The surface this nanobody covers belongs to a C-type lysozyme inhibitor domain-containing protein from a Betaproteobacteria bacterium. It is a patch of strands bordered by loops, with aliphatic side chains lying among charged and polar ones.

Target sequence: MRHFAGFIATLTVSTGLANTNALQRTEAVQSGLYRCHQAAQVMVKSIAPDQSSIVIQFKGKDYLLFAIDTDTGALRYQDPRSGITWIKIPLKSMLLDSRLGRQLANDCRL

Starting nanobody: DVQLVESGGGLVQPGGSLRLSCAASGRTVSSYNMGWFRQAPGKAREFVVAINSRGSTKDAVSLEGRFTISRDNAKNTVYLQINSLRPEDTAVYYCASGDELGGYIPEESELYDYWGQGTLVTVSS

Predicted structure:
Amino acid sequence: MRHFAGFIATLTVSTGLANTNALQRTEAVQSGLYRCHQAAQVMVKSIAPDQSSIVIQFKGKDYLLFAIDTDTGALRYQDPRSGITWIKIPLKSMLLDSRLGRQLANDCRL
Amino acid sequence: DVQLVESGGGLVQPGGSLRLSCAASGRTVSSYNMGWFRQAPGKAREFVVAINSRGSTKDAVSLEGRFTISRDNAKNTVYLQINSLRPEDTAVYYCASGDELGGYIPEESELYDYWGQGTLVTVSS
Repeated sequence: MRHFAGFIATLTVSTGLANTNALQRTEAVQSGLYRCHQAAQVMVKSIAPDQSSIVIQFKGKDYLLFAIDTDTGALRYQDPRSGITWIKIPLKSMLLDSRLGRQLANDCRL
Repeated sequence: DVQLVESGGGLVQPGGSLRLSCAASGRTVSSYNMGWFRQAPGKAREFVVAINSRGSTKDAVSLEGRFTISRDNAKNTVYLQINSLRPEDTAVYYCASGDELGGYIPEESELYDYWGQGTLVTVSS
């Protein structure tokens, strides 16, 4: 009998709750100044309380990025107008231009 | 139900060539990033080469062009051609699949969500 239904509502979509997948889940995006390779910098200025969006600054310009589901467990946030995309995996983050398929900032860390 | 099955590994002599195959089911190889990684005993898994849905490829800089990916869409299969084999190429070779990222071809293993069981390539010393 499952008695904790209702407060572990974050069930994996079509699979059991505590999946058998051994892959480590990515932690939520953290705000702050990220230092990247080749002296690039990205500031994560704010994170919506429900984590549906973030605001970043890159090269002096702010972008409002919206969460996009992934199959990999990576966290992905994108501005659909510009294609600016923030991706977080467990050990690093990166900034992409997804319209052009270009990496804008690599290996970004707090 | 995505499955990736590598084949073609074995014992080869230095200077030889080998072609590995990765047969996919549950994903159409022409619609995803498809990549090859390898892991030598006691070492971290490393990126070898990948191809995106547009047919663009990216190979590891350290391997300097000895490794080539191709695909056969009719067979839903990707290939790894390995030329000028060296003893340091001895490793288990893995096929991997991940979401398209607007043409970006990831080297990061965390951006590939399905993996084969691997095929062993041994280059005699």

Residues are numbered sequentially along each chain, without an antibody scheme. All structures and changes in binding described here are computed, and none has been checked by measurement. Each variant is made from the incumbent, the best design so far, and compared with it.

At the outset the binder engages through CDR3. Its Leu101 and Leu111 meet target Ile87, Tyr104 lies against target Leu96 and Gln103, and Glu108 and Glu110 flank target Ile89.

If the binder undergoes p.Glu108Tyr in CDR3, its complex is predicted to form less readily. The glutamate lies against target Ile89, Lys92 and Met94 and forms a salt bridge with the lysine. The tyrosine variant cannot be placed reliably, perhaps because a bulky, neutral ring replaces that charge.

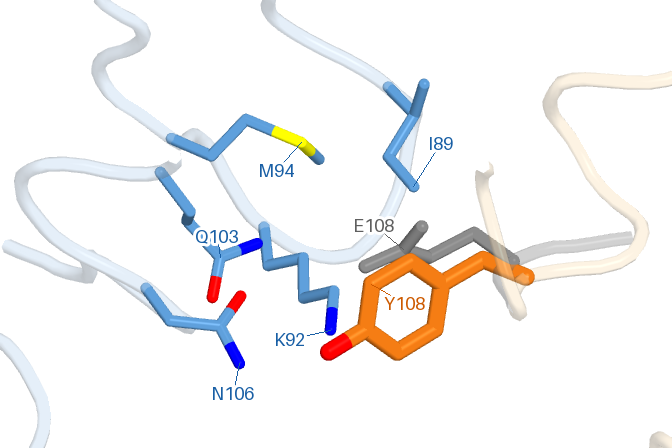
Mutation p.Glu108Tyr, overlaid on the earlier pose near target Ile89, Lys92 and Met94, with the old side chain gray, the new one orange and target residues blue. Dashes in these pictures mark polar contacts in a single prediction; the text goes by what most predictions agree on, which may be fewer bonds.

The CDR3 variant p.Asp113Lys is predicted to be a better binder than the incumbent. The aspartate sits against target Asp71, bringing like charges together. The lysine keeps the contact and hydrogen-bonds to the Asp71 backbone as the pose shifts. Relief of repulsion probably contributes, and this variant becomes the incumbent.

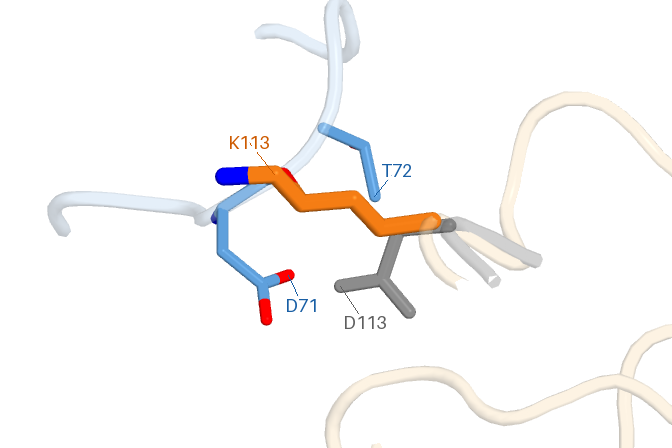
Mutation p.Asp113Lys beside target Asp71 and Thr72.

If we introduce p.Tyr104Met in CDR3, we expect looser binding. Methionine preserves the tyrosine's contact with target Leu96 but loses both the packing and the hydrogen bond with Gln103. Hydrophobic character alone seems insufficient here, and the tyrosine stays.

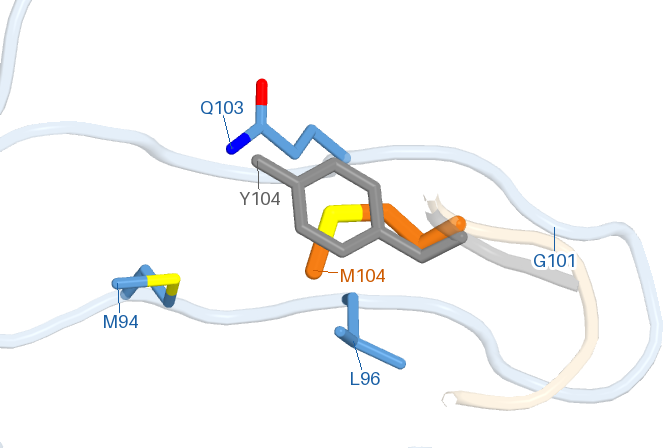
Mutation p.Tyr104Met near target Leu96 and Gln103.

The mutation p.Glu108Phe yields a binder predicted to grip far less firmly. Like tyrosine, phenylalanine cannot pair with target Lys92 as the glutamate does, and no dependable binding mode emerges. Nearby Ile89 and Met94 apparently do not make this a good site for a ring.

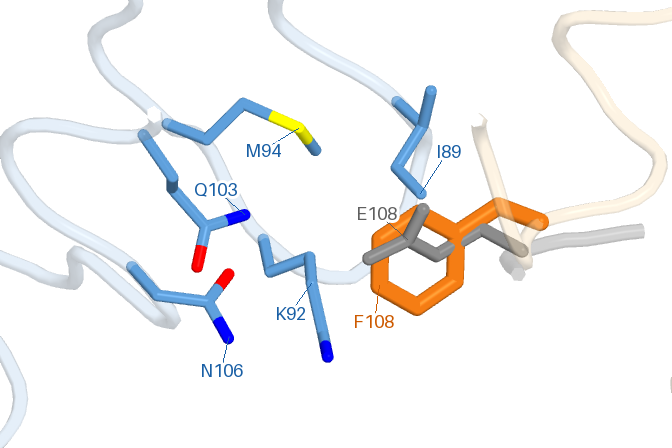
Mutation p.Glu108Phe near target Ile89, Lys92 and Met94.

If the binder undergoes p.Tyr112Ser in CDR3, the complex is expected to form far less readily. The tyrosine only grazes target Thr72, yet with serine the binder's placement becomes uncertain. So faint a contact does not explain the loss; the ring may support the loop's shape.

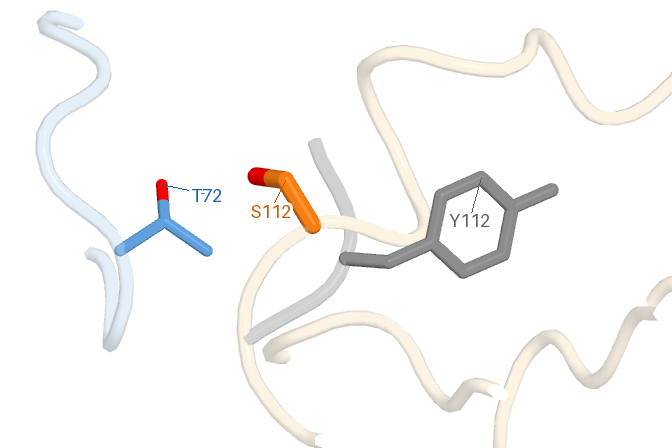
Mutation p.Tyr112Ser, overlaid on the earlier pose near target Thr72.

The variant combining p.Arg54Thr in CDR2 with p.Tyr112Gln is predicted to be a far worse binder. The original residues only skim target Arg99 and Thr72, respectively, and the variant has no reliable pose. The effects cannot be separated, although the result fits a need for tyrosine at 112.

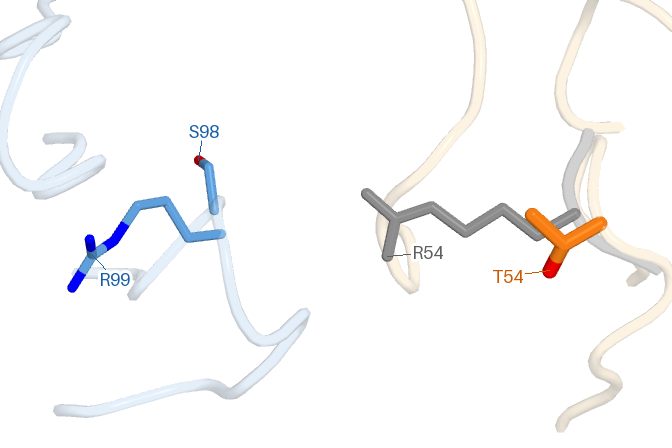
Mutation p.Arg54Thr, overlaid on the earlier pose near target Ser98 and Arg99.

If we introduce p.Glu110Val in CDR3, the predicted result is much looser binding. The glutamate rests against target Ile89, which might seem a natural partner for valine, but the new complex cannot be modelled with confidence. Losing the charge or branching near the backbone may unsettle the loop.

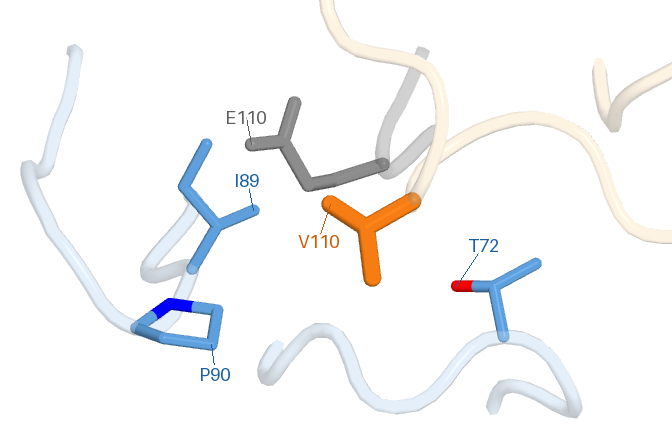
Mutation p.Glu110Val near target Thr72, Ile89 and Pro90.

The CDR3 mutation p.Tyr114Ser yields a binder expected to grip about as firmly as the incumbent. The tyrosine brushes target Asp71, while serine makes no lasting contact. This ring appears dispensable, but the incumbent stands.

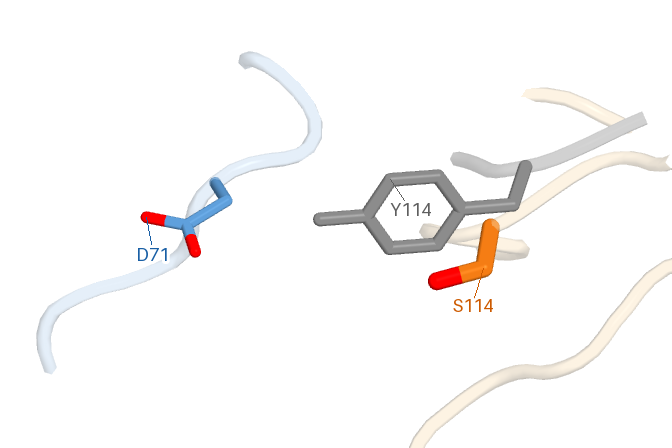
Mutation p.Tyr114Ser near target Asp71.

If the binder undergoes p.Glu110Asp, the complex is predicted to form about as readily. Aspartate keeps the contact with target Ile89 and adds one with Pro90. Set beside the valine result, this suggests that acidic or polar character matters more than length. Glutamate is retained.

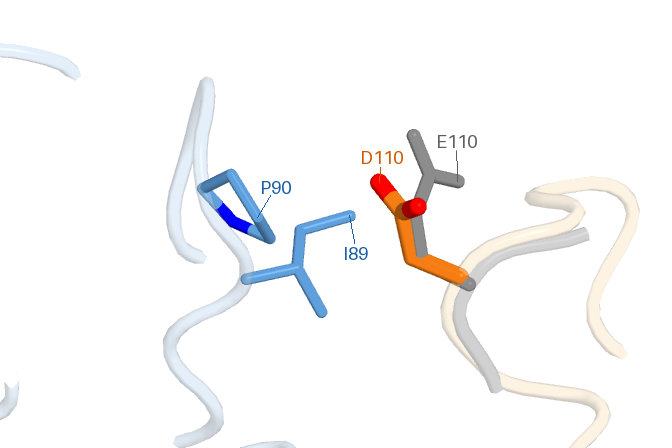
Mutation p.Glu110Asp beside target Ile89 and Pro90.

The p.Glu108Asp variant is modelled as roughly as good a binder as the incumbent. The shorter acid gives up packing against target Lys92 and Met94 but keeps the Ile89 contact and the Lys92 salt bridge. A carboxylate thus seems to suit this site better than a ring. The incumbent is unchanged.

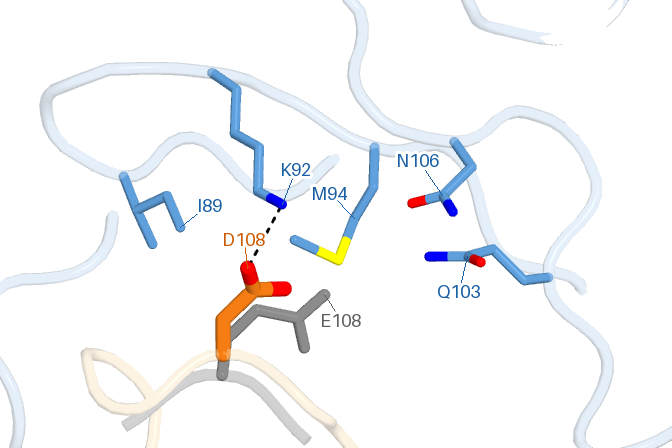
Mutation p.Glu108Asp near target Ile89, Lys92 and Met94.

If we introduce p.Gly102Tyr and p.Tyr114Trp together in CDR3, we expect essentially steady binding. The glycine only skirts target Ser98 and Gly101, whereas tyrosine lies against Ser98 and hydrogen-bonds to Gln78. At 114, tryptophan loses the faint contact with target Asp71. The new interactions bring no net gain, and neither mutation is kept.

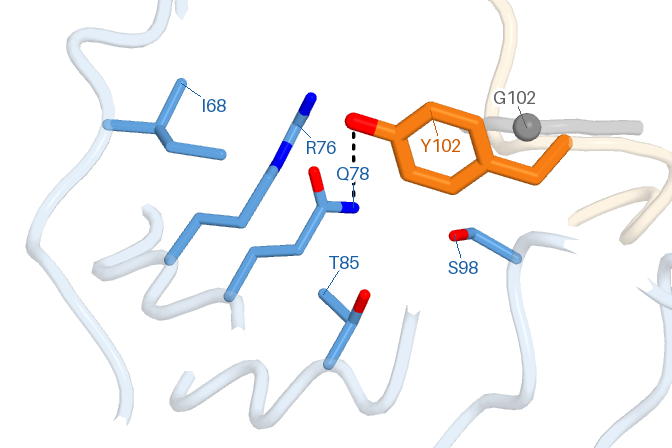
Mutation p.Gly102Tyr near target Gln78 and Ser98.

Combining p.Arg27Asp in CDR1 with p.Leu101Arg in CDR3 yields a binder predicted to grip far less firmly. In the incumbent, Arg27 forms a salt bridge with target Asp71, and Leu101 lies against target Arg76 and Ile87. The variant finds no trustworthy pose. Each mutation could bring like charges together, so either or both may be responsible.

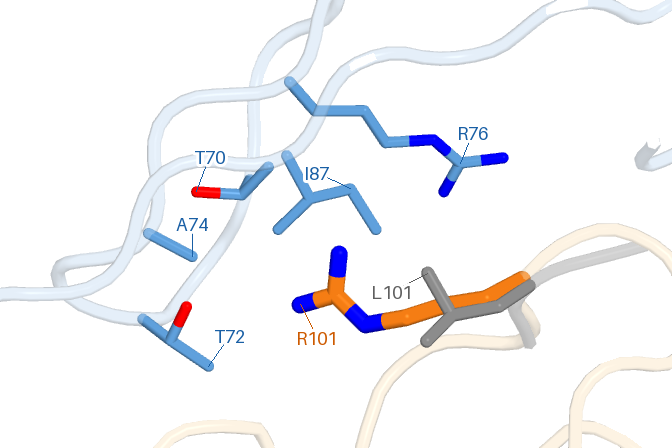
Mutation p.Leu101Arg, overlaid on the earlier pose near target Arg76 and Ile87.

If the binder undergoes p.Tyr104Lys and p.Leu111Trp in CDR3, the complex is expected to form far less readily. The mutations remove the ring that serves target Leu96 and Gln103 and enlarge the residue touching target Ile89, leaving the placement uncertain. The methionine variant suggests that losing Tyr104 is costly, but crowding by tryptophan may also contribute.

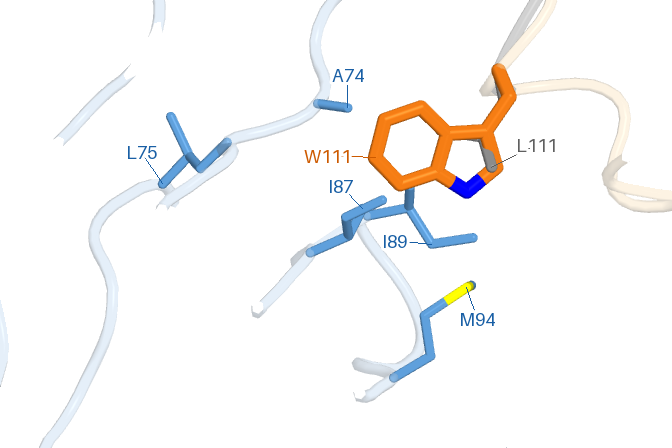
Mutation p.Leu111Trp, overlaid on the earlier pose near target Ile87, Ile89 and Met94.

The CDR3 variant p.Glu100Asp is predicted to bind about as well as the incumbent. The glutamate's backbone hydrogen-bonds to target Arg76, whereas aspartate makes only glancing contact with it. That bond seems to contribute little on balance, and glutamate stays.

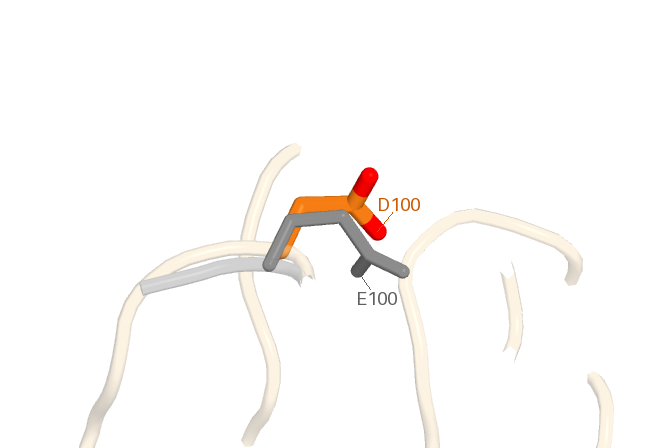
Mutation p.Glu100Asp, with no target residue close enough to be drawn.

If we introduce p.Leu101Tyr and p.Lys113Asp in CDR3, we expect much looser binding. The leucine contacts target Arg76 and Ile87 and the lysine hydrogen-bonds to the backbone of target Asp71, but the variant cannot be positioned reliably. Restoring an acid beside Asp71 reverses an earlier gain and plausibly contributes; the tyrosine's effect cannot be read from this pair.

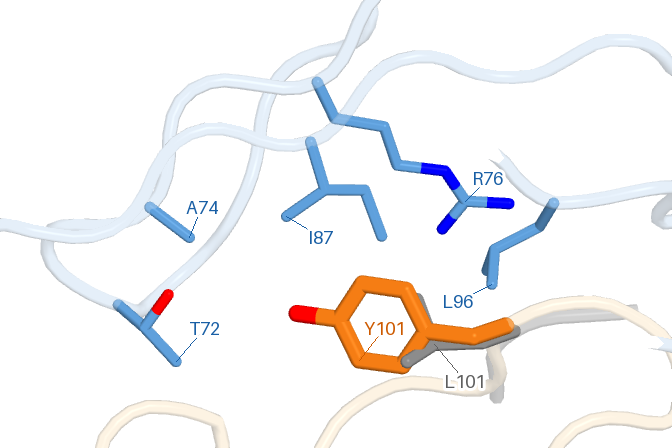
Mutation p.Leu101Tyr, overlaid on the earlier pose near target Arg76 and Ile87.

Combining p.Asn33Val in CDR1 with p.Gly103Tyr in CDR3 yields a binder predicted to grip far more firmly. Position 33 has no persistent target contact before or after. Gly103 only brushes target Ser98 and Gly101, whereas Tyr103 forms a backbone-to-backbone hydrogen bond with Ser98 and lies against Arg99. An aromatic ring can sit well along an arginine side chain, but valine could also help by shaping the binder, so the gain belongs to the pair. Both enter the incumbent.

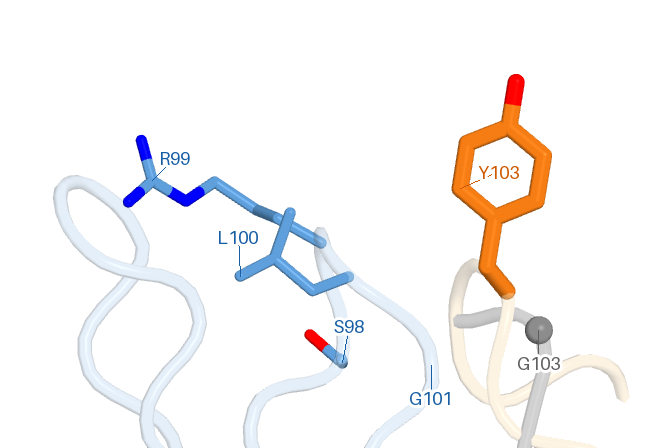
Mutation p.Gly103Tyr beside target Ser98, Arg99, Leu100 and Gly101.

If the binder undergoes p.Leu101Tyr alone, the complex is predicted to form more readily. Tyrosine keeps the leucine's contacts with target Arg76 and Ile87, and its broad ring may suit this mix of guanidinium and hydrocarbon. Elsewhere, binder Tyr104 gains packing against target Gln103, while Glu108 trades its contact and salt bridge with target Lys92 for a hydrogen bond to Gln103. The mutation is kept. Its earlier poor showing probably reflects the accompanying Asp113 or the absence of Val33 and Tyr103.

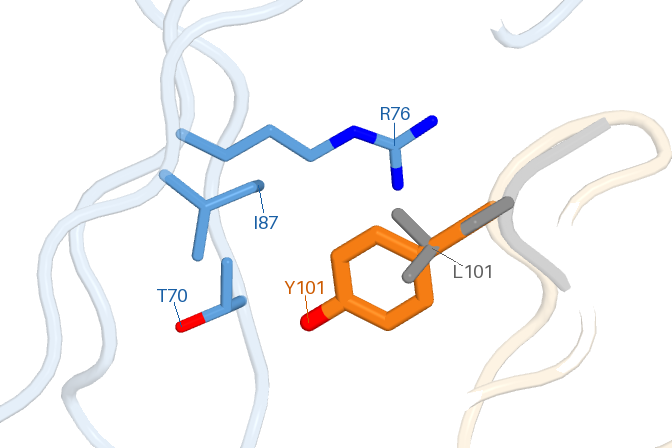
Mutation p.Leu101Tyr near target Thr70, Arg76 and Ile87.

This variant is the best overall, carrying p.Asn33Val, p.Leu101Tyr, p.Gly103Tyr and p.Asp113Lys. It is predicted to bind far better than the starting nanobody, with a confidently modelled interface.

Final nanobody: DVQLVESGGGLVQPGGSLRLSCAASGRTVSSYVMGWFRQAPGKAREFVVAINSRGSTKDAVSLEGRFTISRDNAKNTVYLQINSLRPEDTAVYYCASGDEYGYYIPEESELYKYWGQGTLVTVSS

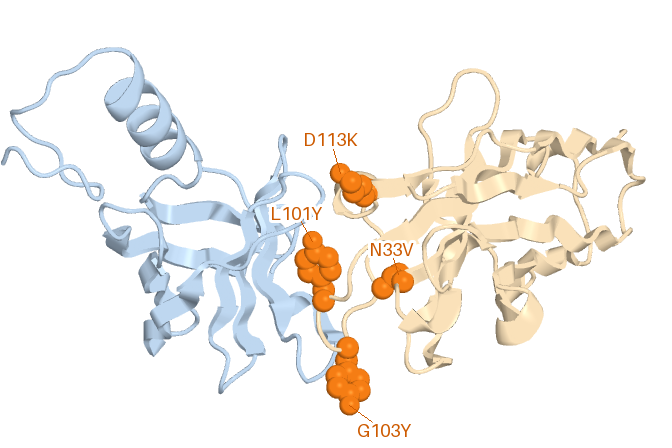
The final complex, with the target pale blue, the binder pale orange and side chains that differ from the start shown as orange spheres.

Against this target, the predictions favor a CDR3 that spreads tyrosines across the strands and the adjoining loop. Binder Tyr101 covers target Arg76 and Ile87, Tyr103 (introduced with Val33) meets Ser98 and Arg99, and Tyr104 joins packing on Leu96 to a hydrogen bond with Gln103. Near target Asp71 they favor positive charge, supplied by binder Lys113 and Arg27. Binder Asp99 remains close to that target acid, an untested like-charge pairing.

Beside target Ile89, the predictions favor acids at binder positions 108 and 110, where aspartate and glutamate serve about equally, although the Lys92 salt bridge itself is not essential. They also favor keeping Tyr112 despite its slight contact, while position 114 is tolerant. The changes to avoid are rings at 108, valine at 110, methionine at 104 and a return to aspartate at 113.